# Recognition of a TetR/AcrR regulator by a helical minibinder

The target was a transcriptional regulator of the TetR/AcrR family from Kordiimonadaceae. Its site was a largely helical surface, where small and nonpolar residues lay among acidic side chains. The binder had 68 residues and met this surface with two helices joined by a loop.

Target sequence: MAQKNYSPKASEILDVAETHMRKGGFDAISFRDLATAVGVKSASVHYHFPAKTDLGQAVVARYRERILAALGDPTDKRTLASKLKLLFSVYTAALEQGDSVCLCAQLGAEARYLPEDVAAEVELFFSAMVGWTSDAFLQQTAPTKANKLAAHIISSLQGAMVLSVATGSNLHLKNTQNLLAEFVEAKL

Starting binder: GATPESEAEYKRLFKEARKKIRGLKEDVDDDEDAAKNAKARWQKFKADIAEIQKDLDKIRAFRNKHLQ

Predicted complex (target, then binder):
Amino acid sequence: MAQKNYSPKASEILDVAETHMRKGGFDAISFRDLATAVGVKSASVHYHFPAKTDLGQAVVARYRERILAALGDPTDKRTLASKLKLLFSVYTAALEQGDSVCLCAQLGAEARYLPEDVAAEVELFFSAMVGWTSDAFLQQTAPTKANKLAAHIISSLQGAMVLSVATGSNLHLKNTQNLLAEFVEAKL
Amino acid sequence: GATPESEAEYKRLFKEARKKIRGLKEDVDDDEDAAKNAKARWQKFKADIAEIQKDLDKIRAFRNKHLQ
Repeated sequence: MAQKNYSPKASEILDVAETHMRKGGFDAISFRDLATAVGVKSASVHYHFPAKTDLGQAVVARYRERILAALGDPTDKRTLASKLKLLFSVYTAALEQGDSVCLCAQLGAEARYLPEDVAAEVELFFSAMVGWTSDAFLQQTAPTKANKLAAHIISSLQGAMVLSVATGSNLHLKNTQNLLAEFVEAKL
Repeated sequence: GATPESEAEYKRLFKEARKKIRGLKEDVDDDEDAAKNAKARWQKFKADIAEIQKDLDKIRAFRNKHLQ
């Protein structure tokens, strides 16, 4: 149960829902719009995802699983620099492809207004990202410091994404990534 | 159907699940062997995430059965 396999139709619905949520948050989900985009009746969408909350939860959980799979095992033999470069590339790709990291930046900003089910998935996503990053540091520092560095890095990347989207430029993300790389080199 | 009792139980279940999420990677006394145990620590972290996801799935089922 750690990773769900969705049918081809459910996956299509999730792909479109993710795109809509990235642009307009949880409120952007419309079963009518999803049905039209996928070429089915609304009843088919309801069959796969009975409520909007079910769909929102599934979008966020699947996104977490996809990102963690792309990042791989943080404790493997890759260098810390290589692991950070990979983490950075996830953010760069998200910005270039339409702000997909802004999915959880967007939803995080809405957290107090999200259904608790969706808010919990968003919280779990950020905990997973910080945890992955923290474990990437364990060959260089102790767990307490690794956790603090990881939280700082994720916070900085999320903030840089918000600024980059708001200004229509990748400059804030690029500059933040460069400074984070320098910070990690100086600290370790 | 939604009742005061079922809504209270739903909120209680979420409070417990979110406490588990906040407990992931809590700062405690440093482990001198963390680097040596890094793979096992990562596997436990992934397992804890999977268990929390199971909890969230059960809460969703509760909501769908009792709060619709």

All structures and binding outcomes described here were computed, and none was measured. In each round, a script made replacements in the parent, meaning the best design up to that point.

## Round 1: W42Y

W42Y was predicted to destabilize the complex severely, and the starting design remained the parent. On the binder's second helix, W42 had rested against target P74, W132 and D135, whereas the variant could not be placed reliably. Tyrosine is also aromatic, but its single ring probably could not span the patch covered by the larger indole.

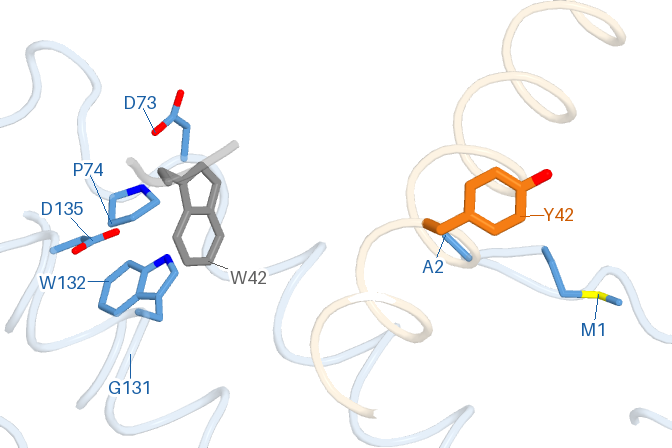
W42Y laid onto the parent's pose, with the old side chain gray, the new one orange and target residues, including P74, W132 and D135, blue. These views use one predicted model apiece and draw its polar contacts as dashes; the discussion ignores those that don't recur across predictions.

## Round 2: D48N

With D48N, predicted affinity was much higher, and the variant became the parent. Neither aspartate nor asparagine at this second-helix position made a lasting contact with the target, so contacts did not explain the gain. Removing a negative charge may have eased longer-range repulsion from the acidic site.

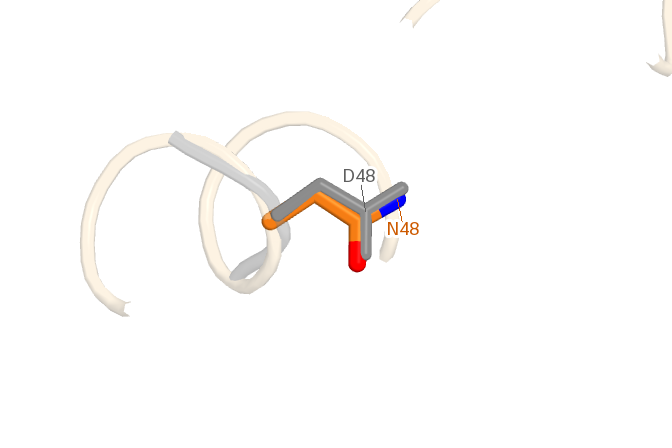
D48N, with no target residue near enough to be drawn.

## Round 3: F45R

F45R was expected to reduce affinity greatly and was dropped. The binder's F45, on the second helix, had lain over target A128 and G131, and no dependable binding mode emerged with arginine. Such small residues leave a shallow surface that suits a flat ring, and arginine may have given up that fit without finding a compensating interaction.

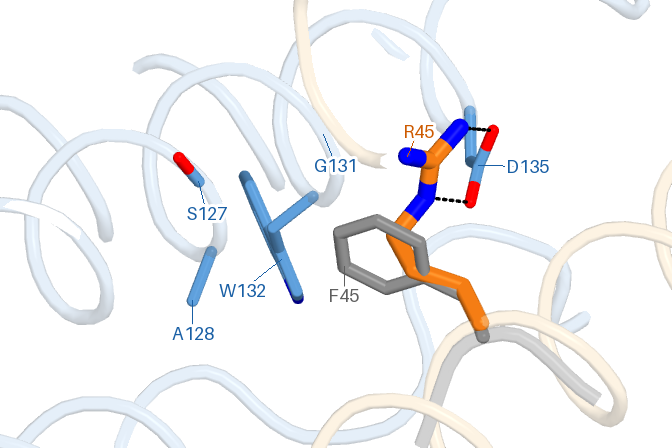
F45R beside target S127, A128, G131, W132 and D135.

## Round 4: F14M

F14M was predicted to stabilize the complex and was carried forward with D48N. On the first helix, methionine leaned against target E116 and D117 just as phenylalanine had, while binder Y10 gained packing against target D117. A flexible side chain may have let this part of the helix settle more closely.

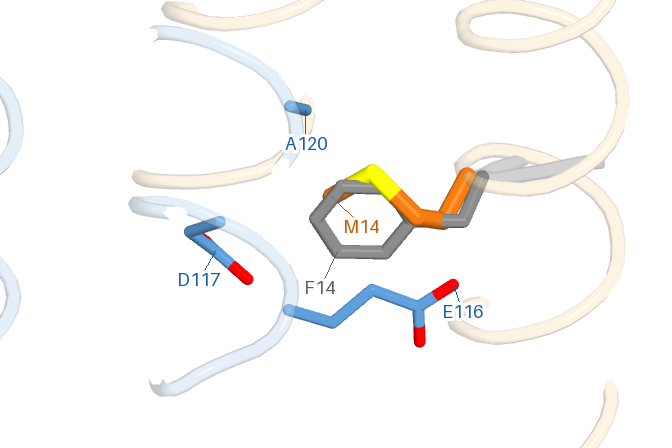
F14M with target E116, D117 and A120.

## Round 5: I52W/Q53E

Predicted affinity was far lower for I52W/Q53E, so the parent stayed. On the second helix, I52 had touched target L124, and Q53 had hydrogen-bonded to target R64 and E121. The variant had no trustworthy placement. Tryptophan could have crowded the leucine, and glutamate, which cannot donate hydrogen bonds as glutamine does, could have repelled E121. The two effects could not be separated.

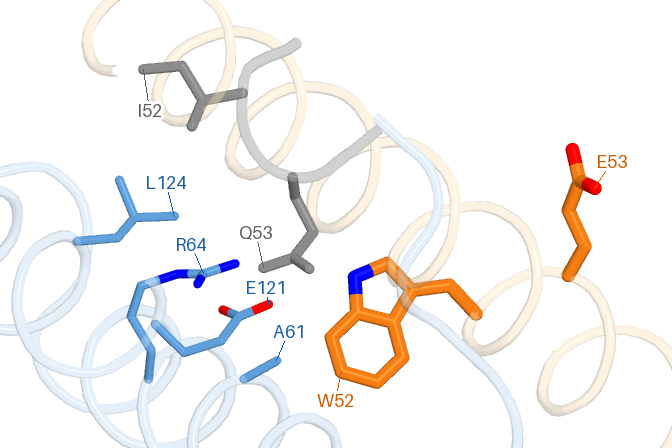
I52W/Q53E laid onto the parent's pose, near target A61, R64, E121 and L124.

## Round 6: A50V

A50V left predicted affinity essentially unchanged and was not kept. A50, on the binder's second helix, had only grazed target M1, and valine found no consistent partner. Its extra carbons apparently lay outside the interface.

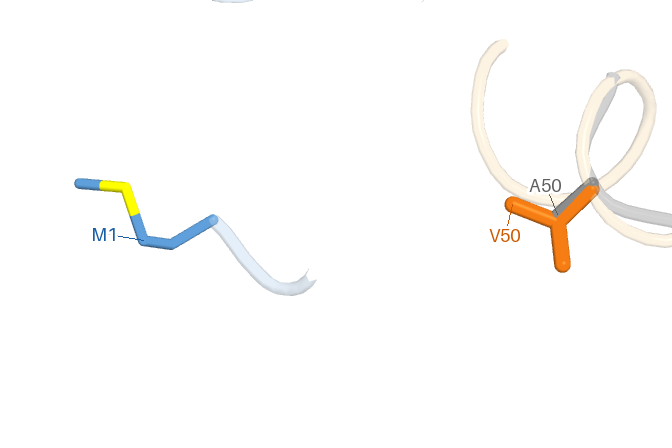
A50V and target M1.

## Round 7: A35L

A35L was predicted to destabilize the complex strongly and was discarded. Early in the second helix, binder A35 had sat against target Q139 and hydrogen-bonded to it through the backbone. With leucine, the binder's position became uncertain. An approach close enough for a backbone bond probably left little room for a larger side chain.

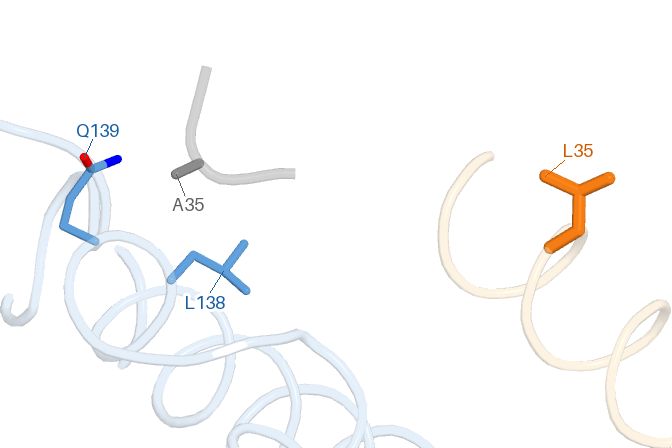
A35L laid onto the parent's pose, beside target L138 and Q139.

## Round 8: I21F

I21F was expected to reduce affinity, and isoleucine was retained. Both side chains reached from the first helix to target A120, E123 and L124. In the variant, however, binder R18 lost its contact with target A119, and binder R22 lost its salt bridge to target E123. The bulkier ring may have kept its own partners while displacing its neighbors.

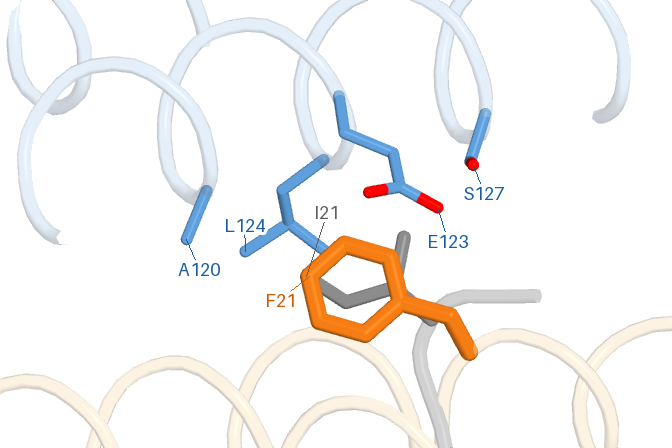
I21F among target A120, E123, L124 and S127.

## Round 9: L56F

L56F made little difference to predicted affinity and was not adopted. On the second helix, phenylalanine preserved leucine's contacts with target A120 and E121 and also reached L124. Binder R18 gained a salt bridge to target E116, but binder R18, I21 and I49 lost packing against target A119, A120 and R64, respectively. The gains and losses seemed to cancel.

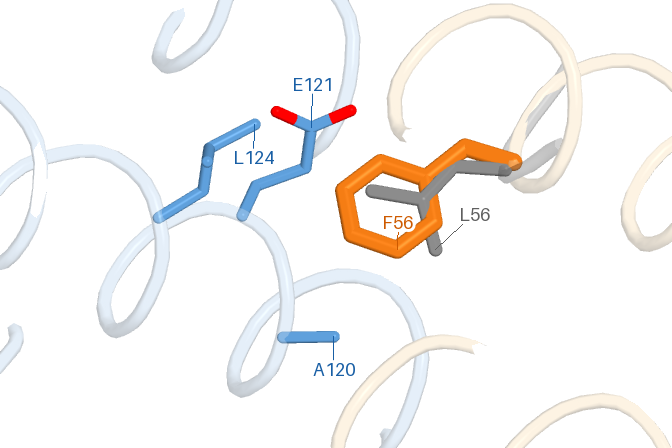
L56F with target A120, E121 and L124.

## Round 10: E16A/K25N

E16A/K25N was expected to enhance affinity, and both first-helix replacements entered the parent. Binder position 16 had no stable target contact before or after. K25 had rested on target G131, whereas N25 lay against target V130 and hydrogen-bonded to N147 and the backbone of S127. Elsewhere, binder R18 gained a salt bridge to target E116, and binder D30 lost contact with target A142.

A short amide that both donates and accepts hydrogen bonds plausibly suited these polar groups. Yet E16A also removed a negative charge from a binder facing an acidic site, so neither replacement could be credited alone.

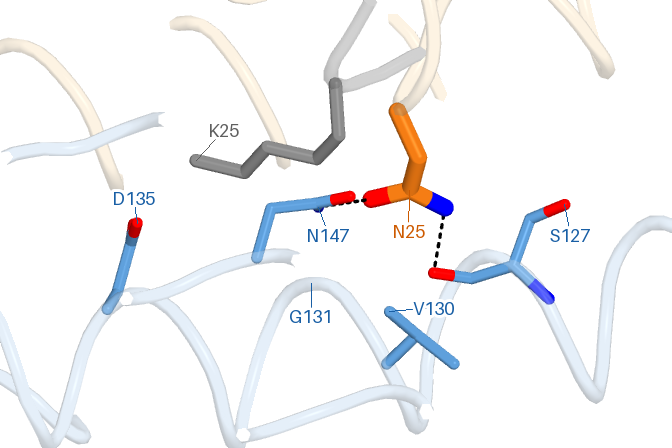
K25N with target S127, V130, G131, D135 and N147.

## Round 11: Y10W

Predicted affinity held about level with Y10W, and the parent stayed. On the first helix, Y10 had both touched and hydrogen-bonded to target D117. Tryptophan lost the bond but covered target E116 as well as D117. Binder L24 gained contact with target S127, while binder R63 stopped packing against D117. Broader coverage may have offset the missing hydroxyl.

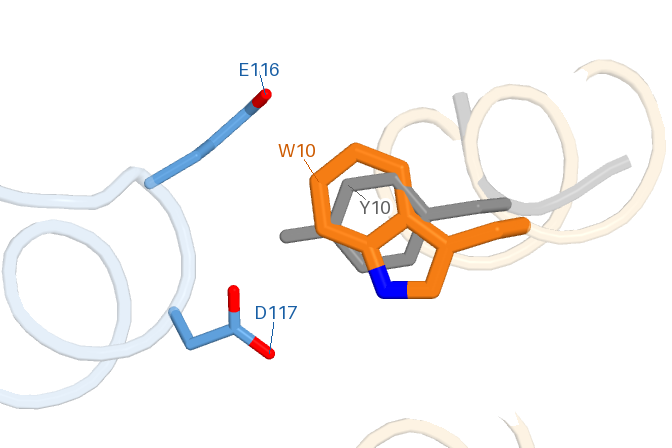
Y10W beside target E116 and D117.

## Round 12: R22K

R22K was predicted to be roughly neutral and was not carried forward. Lysine preserved the salt bridge from the first helix to target E123, and binder L24 again picked up target S127. The positive charge appeared to matter more than the group that carried it.

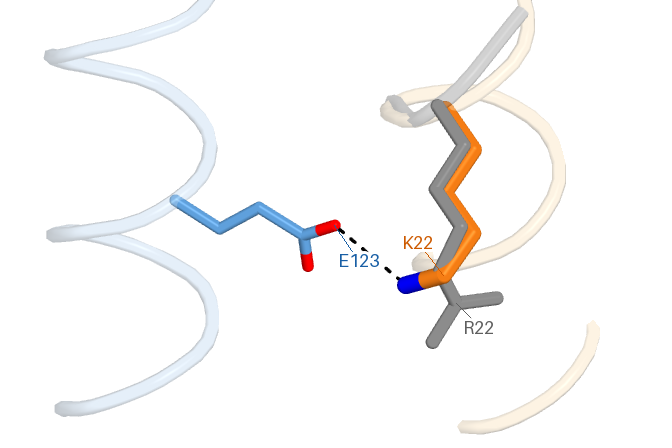
R22K and target E123.

## Round 13: D29N/I52E

D29N/I52E gave a much lower predicted affinity and was set aside. In the parent, loop residue D29 had only brushed target P143 and T144, while I52 had packed against target L124. The variant yielded no reliable arrangement. Placing a carboxylate against leucine seemed the likelier cause, although position 52 was never changed alone.

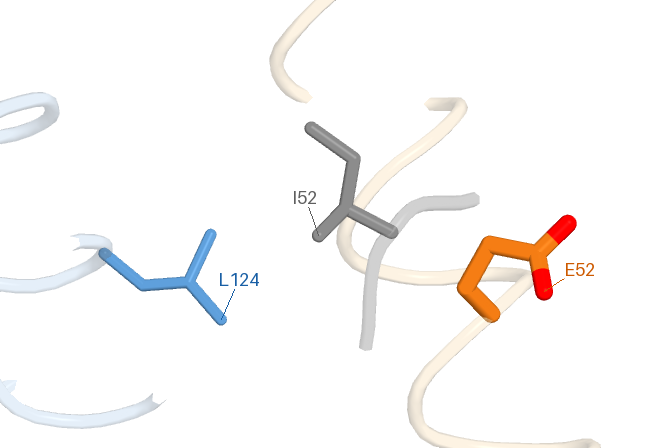
I52E next to target L124.

## Round 14: K39A

With K39A, the predicted stability of the complex hardly moved, and the parent was retained. This second-helix lysine had formed a salt bridge with target D73 in the starting design, but in the current parent it only skimmed target D73 and T75. Alanine still grazed T75, and binder W42 gained contact with D73. The lysine had probably been contributing little.

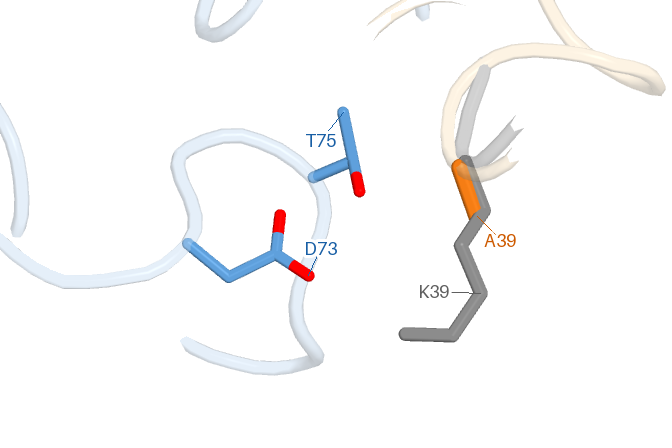
K39A near target D73 and T75.

## Round 15: A50L

A50L was expected neither to enhance nor to reduce affinity appreciably, and it was not kept. Neither side chain held a contact with the target. Binder L24 met target S127, and binder D57 no longer lay near the like charge of target E121, but without evident benefit. As with valine, the position seemed indifferent to added nonpolar bulk.

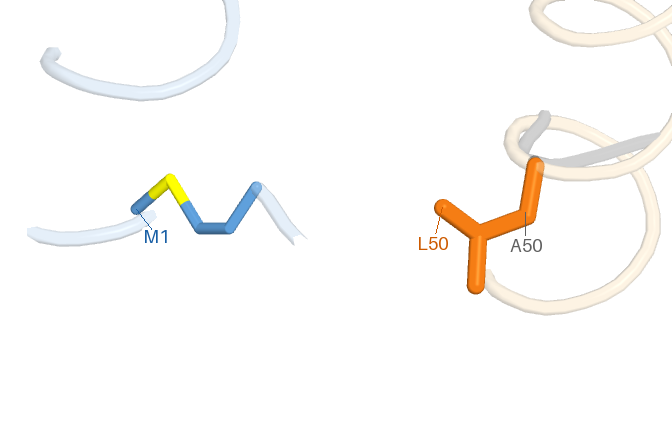
A50L and target M1.

## Round 16: R18K/F45K

R18K/F45K left predicted affinity about the same, and the parent stood. Binder R18 had formed salt bridges with target E116 and E123 and touched A119 and A120, whereas K18 engaged only E116. Binder K45 lost target A128, kept G131 and added a salt bridge to D135. Contacts also shifted at binder R22, L24 and N25, and binder V28 left target P143 and T144.

The contrast with F45R showed that a positive charge at position 45 could be accommodated. The new salt bridge may have compensated for the lost ring, although R18K and the different parent prevented a direct comparison.

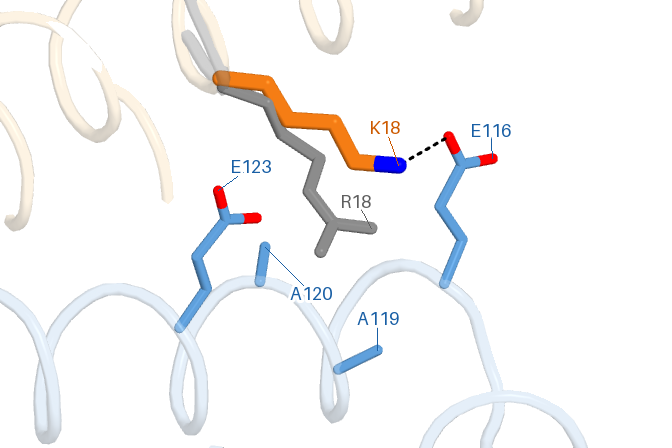
R18K with target E116, A119, A120 and E123.

## The final design: F14M/E16A/K25N/D48N

The best design was the parent established in round 10, whose predicted affinity was much higher than that of the starting binder. Its interface was modelled with confidence.

Final binder: GATPESEAEYKRLMKAARKKIRGLNEDVDDDEDAAKNAKARWQKFKANIAEIQKDLDKIRAFRNKHLQ

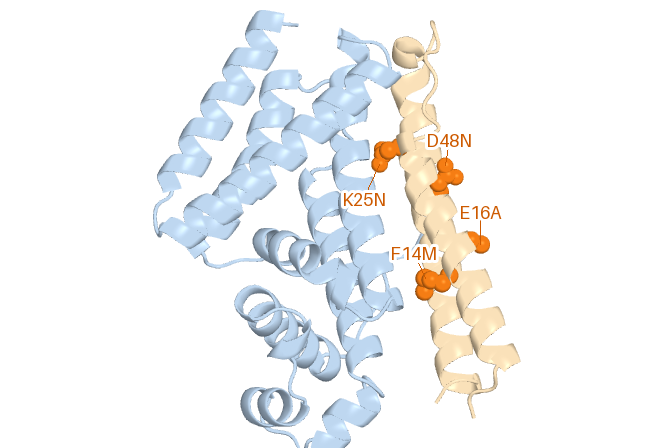
The final complex, with the target pale blue, the binder pale orange and the side chains that differ from the start as orange spheres.

## What the target wanted from a binder

The predictions favored close-fitting nonpolar side chains along the second helix: tryptophan at 42 against target P74 and W132, a small residue at 35 beside target Q139, and probably isoleucine at 52 on target L124. Phenylalanine suited position 45, where lysine was tolerated alongside R18K. On the first helix, they preferred isoleucine at 21 and methionine at 14 to phenylalanine.

Around this core, the favored design met the target's acids with basic residues at 18, 22 and 63, and placed hydrogen-bonding amides at 25 and 53. Removing a negative charge away from the contacts was favored at 48, and possibly at 16. Binder positions 10, 22, 39, 50 and 56 accepted the alternatives tried without clear gain.

The predictions argued against a smaller ring at 42, added bulk at 21 or 35, arginine at 45, and the paired replacements that put bulky or acidic residues at 52 and 53.